# Side-chain replacements in a minibinder against GldH

The target is the gliding motility lipoprotein GldH from Bacteroidota.

Target sequence: MKKVSFNKFLLASIIITAFHGCATIDVFEKNTPIPGNKWSRDFAATGSFEITDTASYYNIYIVLRHTDSYNYNNIWLNVGVMSPGDSMRFQKMDLTLGNDRDGWEGTGMNDIWEVRKLLFGQPRRFVRPGSYNFSIRHIMRDDPLPHVMSAGLRIEKAP

Starting binder sequence: MTYLKHKGKKYLVLQDHPKNNPSKVFVTIYELDKDDFFIGMYDMTSDSSDEEVILEQVKELLDK

Structure prediction before any mutation:
Amino acid sequence: MKKVSFNKFLLASIIITAFHGCATIDVFEKNTPIPGNKWSRDFAATGSFEITDTASYYNIYIVLRHTDSYNYNNIWLNVGVMSPGDSMRFQKMDLTLGNDRDGWEGTGMNDIWEVRKLLFGQPRRFVRPGSYNFSIRHIMRDDPLPHVMSAGLRIEKAP
Amino acid sequence: MTYLKHKGKKYLVLQDHPKNNPSKVFVTIYELDKDDFFIGMYDMTSDSSDEEVILEQVKELLDK
């Protein structure tokens, strides 16, 4: 009983760990540095990622890094995603970065703030396997928009 | 954001919230073509964040 019980637990633990490790390590993140921390309106942060698993749900984040000197509590973005075999589709988004009372959202270190904003408010599946392309531009009134250091996309399987 | 149709033209109206200026809303107005490309830009400030108030102010700006 003791020997079989321990072997059974070890096998179950190994299997569970292996499945969780394989299932949860599909993480993509690309952050594009913005030259001089001055984001020109015609400068797109772009990238591509591969999806092979259309059955799993993914959390999709916009990732921004900005300095303490950023002049707004929000940022308007135009975010494009091109699915395999499709044209790029754009969505305009208002992302809250902070407020006057509580300061900046996200994680701060050395006057730099990183925020990850969950798109769509919920996990999503991808409809087709293959290569996806993305494009992120700001659509604020400022050109260039100062004090933004990088913009990017992060994708990870949802638990 | 709000789409506005005014005198046969289409616009996108965005509100921006400048830090440490709680009495002001910055408003950006993009004129759009038939494919939703930006073909013009206007800006203003408003003392209100009420969408209905802002849209009337935008119409007044566009009529000048």

All structures and outcomes here are computed rather than measured, so each statement about binding is a prediction drawn from a modeled interface.

## Trial 1: L14D/K19F

The double replacement L14D/K19F gives a predicted loss against the starting design, which remains the parent. Binder Leu14, in strand 2, lies against the target's Trp76 and Ile139. Binder Lys19, in a loop, touches target Asn71, Tyr72 and Trp104 and shares a backbone hydrogen bond with Asn71. The variant cannot be placed reliably on the target. Aspartate probably suits the hydrophobic patch poorly, but either replacement could be responsible.

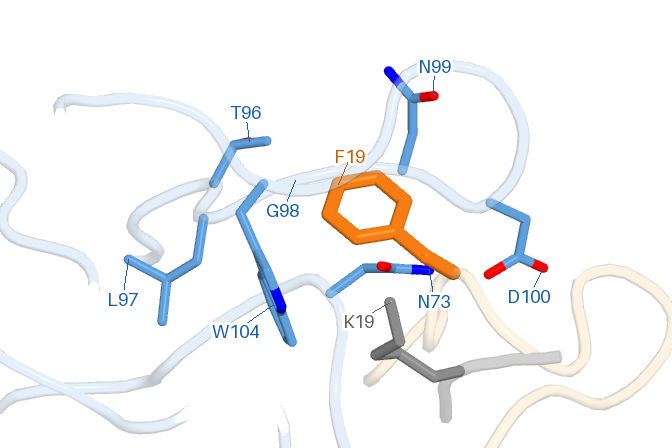
K19F, with the variant overlaid on the parent's pose, shows the old side chain in gray, the new in orange and target residues, including Asn73, Asp100 and Trp104, in blue. Throughout, dashed lines are the polar contacts of just the one model drawn; the discussion ignores those that don't recur across predictions.

## Trial 2: D43E

D43E, in binder strand 4, brings a predicted loss. The parent's Asp43 forms a salt bridge with target Arg141. Glutamate keeps the charge and adds a methylene group, so its reach may be less suitable, though the modeled complex is too uncertain to show this.

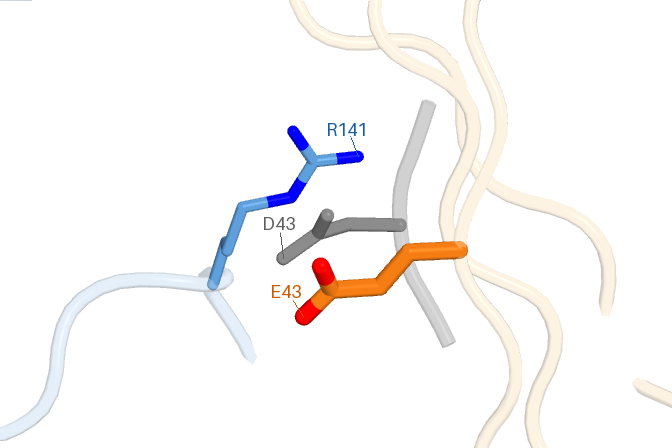
D43E is shown with target Arg141.

## Trial 3: D16S

D16S produces a large predicted gain and becomes the parent. In binder strand 2, Asp16 touches target Tyr72 and Met140, whereas serine touches only Tyr72. The backbone of binder Gln15 gains a hydrogen bond to target Asn74.

Meanwhile, the binder gives up Lys19's packing against target Asn71, Tyr30's hydrogen bond to the target's Met140 backbone and Asp43's salt bridge with target Arg141. A small, neutral residue may outweigh these losses by letting the strand settle against the target without partly burying a charge.

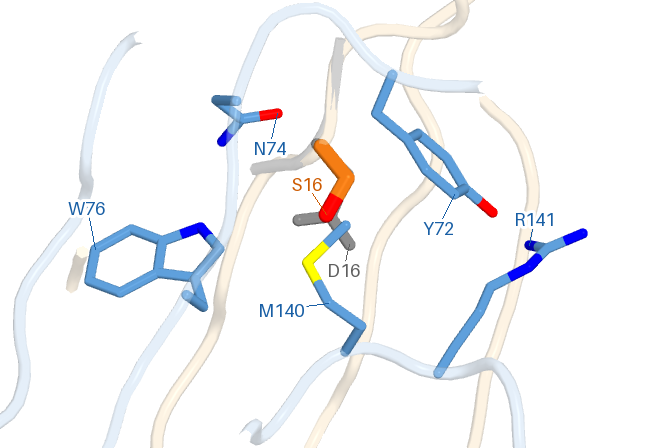
D16S is shown among target Tyr72, Asn74, Trp76, Met140 and Arg141.

## Trial 4: S16F

At the same position, S16F causes a large predicted loss. Binder Ser16 fits against target Tyr72, but with phenylalanine no dependable arrangement of the complex emerges. Although an aromatic ring might seem a natural partner for tyrosine, this site probably has too little room for one.

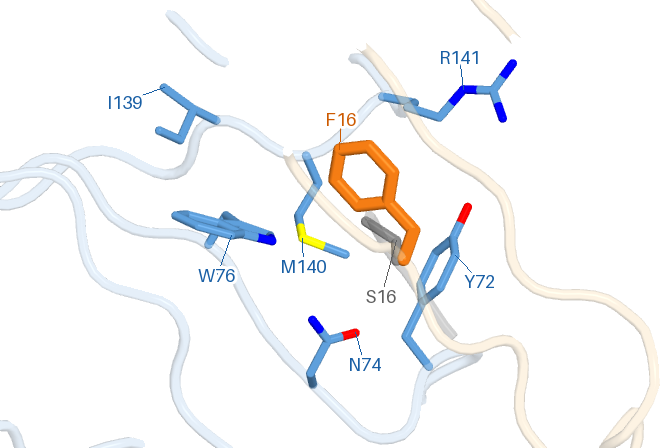
S16F appears with target residues including Tyr72, Trp76 and Met140.

## Trial 5: F26R

F26R leads to a predicted loss. Binder Phe26, in strand 3, rests against target Tyr72 and Arg141. Arginine keeps both contacts, hydrogen-bonds to Tyr72 and forms a salt bridge with target Asp142. Binder Tyr30 and Asp43 also recover their lost interactions, and binder Met41 reaches Arg141.

However, the new positive charge sits close to that of Arg141. Repulsion and the cost of shedding water may outweigh the added bonds, so a longer list of contacts need not mean tighter predicted binding.

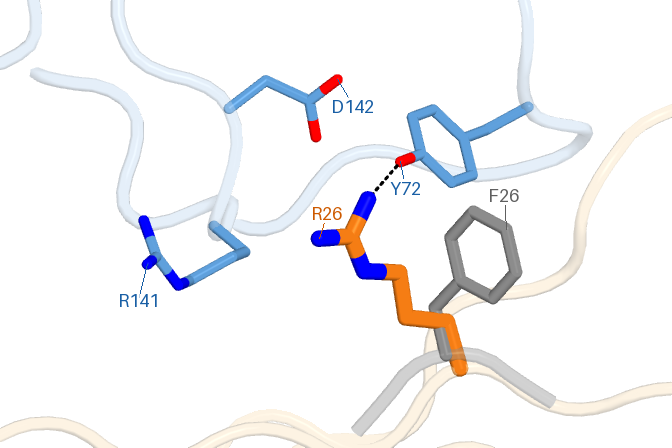
F26R is shown beside target Tyr72, Arg141 and Asp142.

## Trial 6: Y30W

For Y30W, also in strand 3, the result is a predicted loss. Binder Tyr30 lies against target Ile139 and hydrogen-bonds to its backbone. Tryptophan does neither and contacts target Arg41 instead. The larger ring, lacking tyrosine's hydroxyl, appears to trade a well-matched interaction for a less useful one.

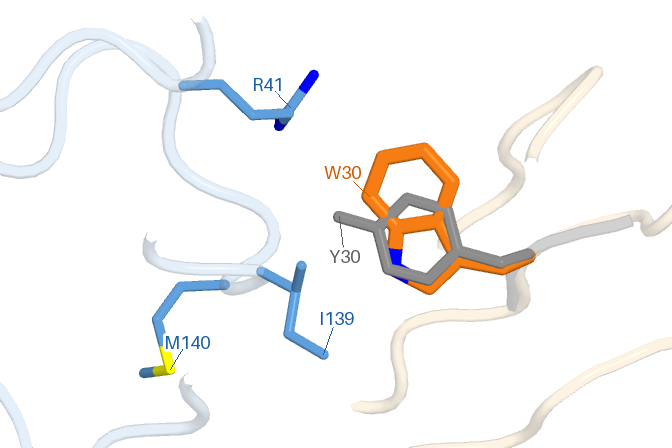
Y30W is drawn with target Arg41, Ile139 and Met140.

## Trial 7: Q15E/H17D

Q15E/H17D yields a predicted loss. Binder position 15 keeps its backbone hydrogen bonds to target Asn74 and Trp76, as does loop position 17 to target Asn73 and Asn74. Asp17 adds packing and a hydrogen bond with Asn73, and binder Lys19 regains its packing against target Asn71. These contacts do not explain the loss. Bringing two carboxylates to the interface may be costly, but their effects cannot be separated.

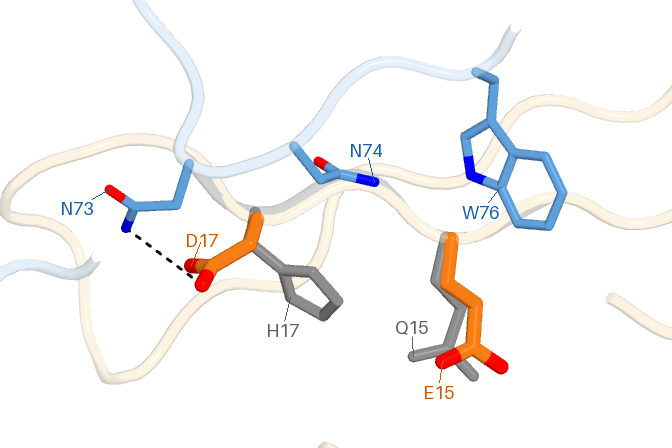
Q15E and H17D appear with target Asn73, Asn74 and Trp76.

## Trial 8: Y3W/H17V

With Y3W/H17V comes a large predicted loss. In the parent, Tyr3 of strand 1 only grazes target Lys92, while His17 bonds through its backbone to target Asn73 and Asn74. The variant's placement is uncertain. Branched valine could disturb the loop's backbone, or tryptophan could crowd its surroundings.

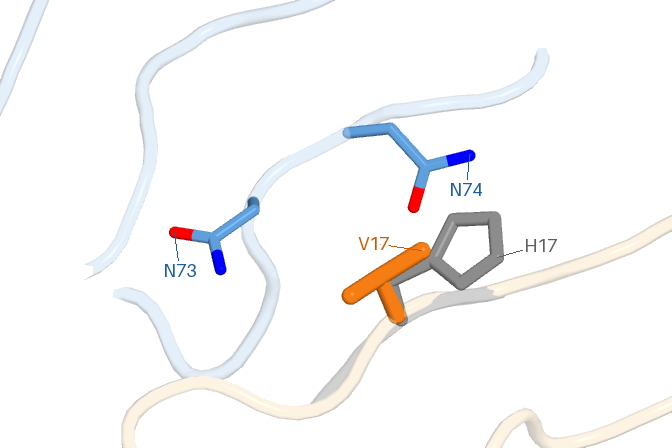
H17V is shown with target Asn73 and Asn74.

## Trial 9: H17Q

H17Q on its own gives a predicted loss. Binder Gln17 makes the same backbone hydrogen bonds to target Asn73 and Asn74 as histidine, so the contacts offer no explanation. The side chain evidently matters too, and a flat ring may serve better here than a flexible amide.

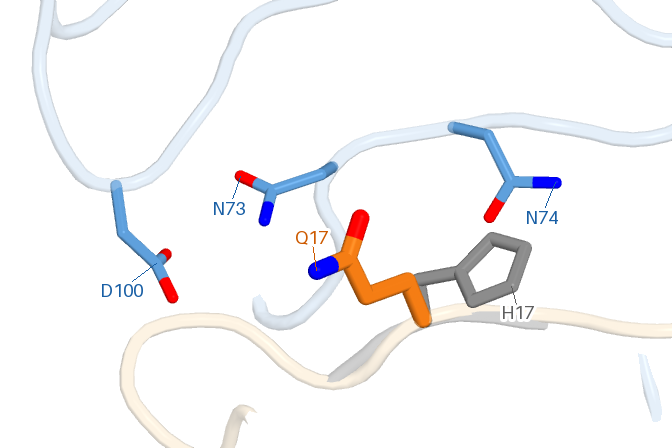
H17Q is drawn with target Asn73, Asn74 and Asp100.

## Trial 10: K19S

Shortening a loop side chain with K19S results in a large predicted loss. Serine keeps the backbone bond to target Asn71 and the contact with Tyr72, and adds hydrogen bonds to the target backbone at Tyr70 and Asn71. Unlike lysine, it does not reach target Trp104.

Elsewhere, binder Asn20 loses its bond to target Asp100, and binder Tyr30 its packing against target Ile139. A new contact between binder Pro22 and Asp100, and a restored salt bridge from binder Asp43 to target Arg141, do not compensate. Lysine's long chain and positive charge both suit aromatic surfaces, which may explain its value.

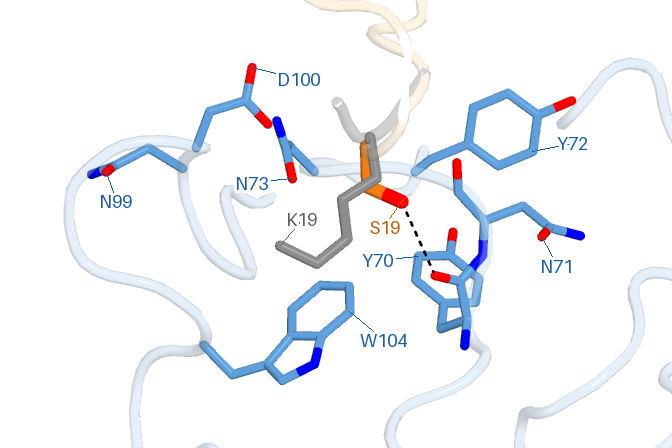
K19S appears among target residues including Tyr70, Asn71, Tyr72 and Trp104.

## Trial 11: P18T

P18T causes a large predicted loss. Binder Pro18 only brushes target Asn71, Tyr72 and Asn73, yet the threonine variant finds no reliable position on the target. Proline restricts backbone rotation, so it probably shapes the loop for the hydrogen bonds made on either side of it.

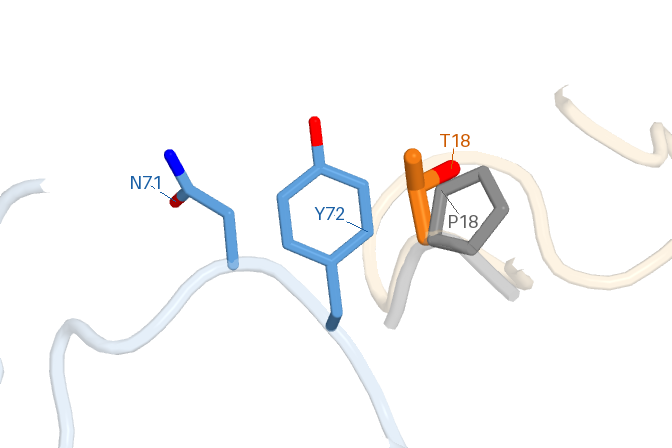
P18T is shown beside target Asn71 and Tyr72.

## Trial 12: M1P/H17Y

M1P/H17Y delivers a predicted gain, and both replacements join D16S in the parent. At the binder's N-terminus, proline keeps methionine's contacts with target Trp76 and Lys92. Binder Tyr17 preserves the backbone bonds to target Asn73 and Asn74 and adds packing against Asn74. An aromatic ring against an amide is a plausible benefit, as is a stiffer terminus, but neither replacement is tested alone.

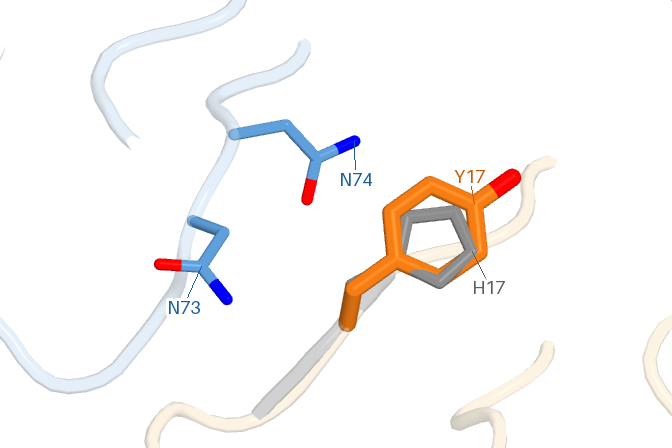
H17Y is drawn with target Asn73 and Asn74.

## Trial 13: F26D/M41Q

F26D/M41Q leaves predicted binding about level and is not carried forward. Binder Asp26 retains phenylalanine's contacts with target Tyr72 and Arg141 and adds a salt bridge to Arg141. In binder strand 4, Gln41 hydrogen-bonds to target Arg41, which methionine scarcely reaches. Binder Pro18 also settles against Tyr72. The new polar bonds may only repay the cost of removing water, or the two replacements may offset each other.

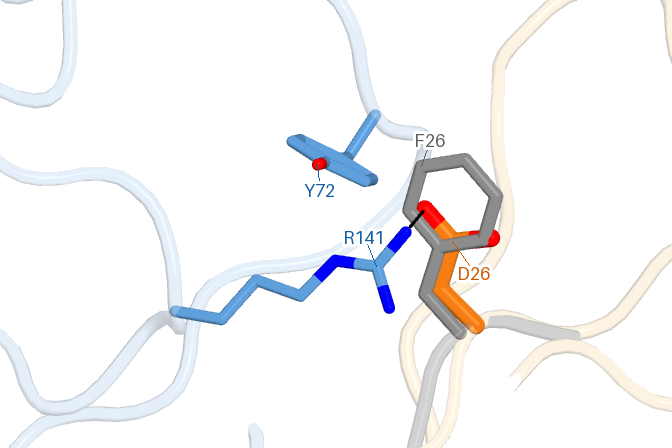
F26D appears with target Tyr72 and Arg141.

## Trial 14: Y3L

The outcome of Y3L is a predicted loss. Binder Tyr3 has only marginal contact with target Lys92, and leucine makes no consistent contact at all. So small a difference hardly explains the result; tyrosine may instead support the binder's own fold.

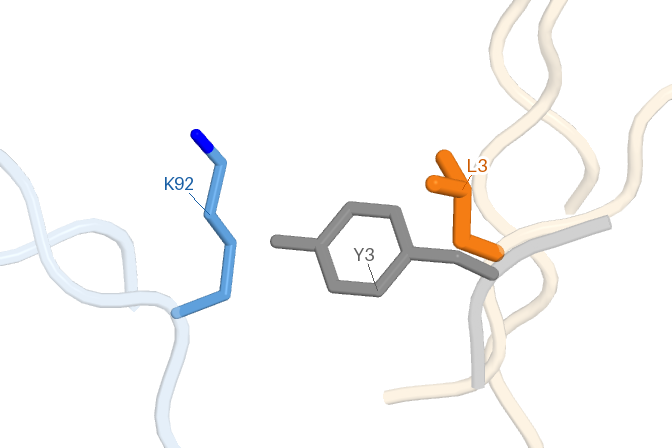
Y3L is shown with target Lys92.

## Trial 15: P1A/D43F

P1A/D43F incurs a large predicted loss. Binder Ala1 still touches target Trp76 but loses proline's contact with target Lys92. Binder Phe43 lies against target Arg141, as aspartate does, while binder Phe26 loses its contact with that arginine. Reduced packing at the terminus and an uncharged, bulky ring beside Arg141 could each contribute.

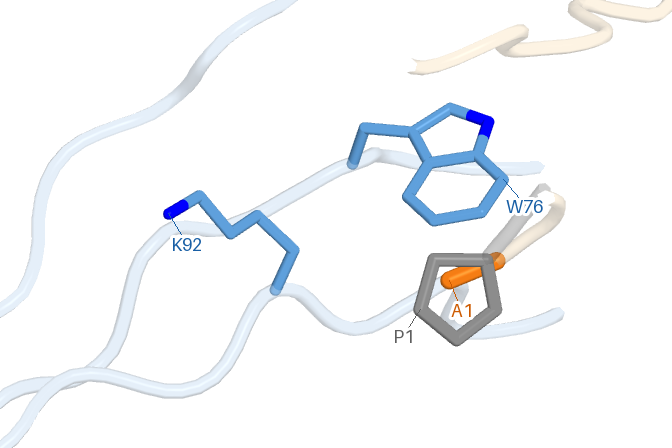
P1A is drawn with target Trp76 and Lys92.

## Trial 16: Q15K

With Q15K, predicted binding is essentially unchanged, and the parent is kept. Lysine and glutamine both bond through the binder backbone to target Asn74 and Trp76, which probably explains why this replacement is tolerated.

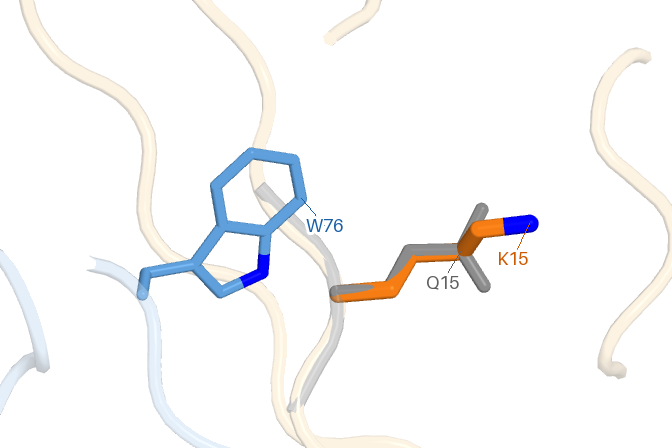
Q15K appears beside target Trp76.

## Trial 17: N20G

N20G makes no clear predicted difference, so the parent keeps Asn20. Glycine preserves the loop's backbone hydrogen bond to target Asp100, and binder Tyr30 regains its bond to the target's Met140 backbone. The asparagine side chain seems to add little.

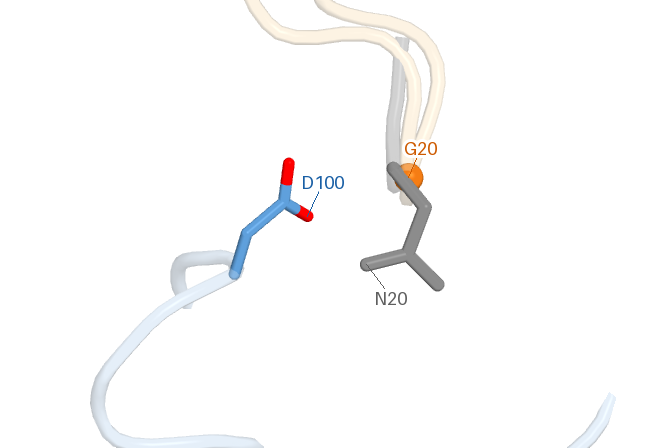
N20G is shown with target Asp100.

## What GldH wants from a binder

The best design is M1P/D16S/H17Y from trial 12, which shows a large predicted gain over the start and has a confidently modeled interface.

Final binder sequence: PTYLKHKGKKYLVLQSYPKNNPSKVFVTIYELDKDDFFIGMYDMTSDSSDEEVILEQVKELLDK

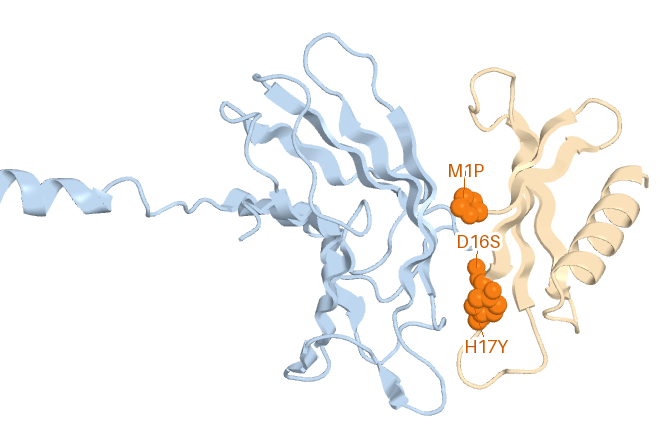
The final complex shows the target in pale blue and the binder in pale orange, with the M1P, D16S and H17Y side chains as orange spheres.

The predictions favor a binder whose backbone at positions 15, 17, 19 and 20 hydrogen-bonds to target Asn71, Asn73, Asn74, Trp76 and Asp100. Along this stretch of the binder they prefer small, neutral serine at 16, probably an aromatic ring at 17, proline at 18 and a lysine at 19 that reaches target Trp104. Position 15 tolerates lysine, and position 20 glycine.

Binder Pro1, Leu12, Leu14 and Phe38 supply nonpolar cover for target Trp76, Lys92 and Ile139, although Leu12 and Phe38 are never varied. Tyrosine is preferred at binder positions 3 and 30, while binder Phe26, Thr28 and Asp43 surround target Arg141.

In the binder, the predictions argue against bulk or negative charge at 16, positive charge at 26, a larger ring at 30 and a longer acid at 43. They also disfavor trading Lys19's reach for extra hydrogen bonds.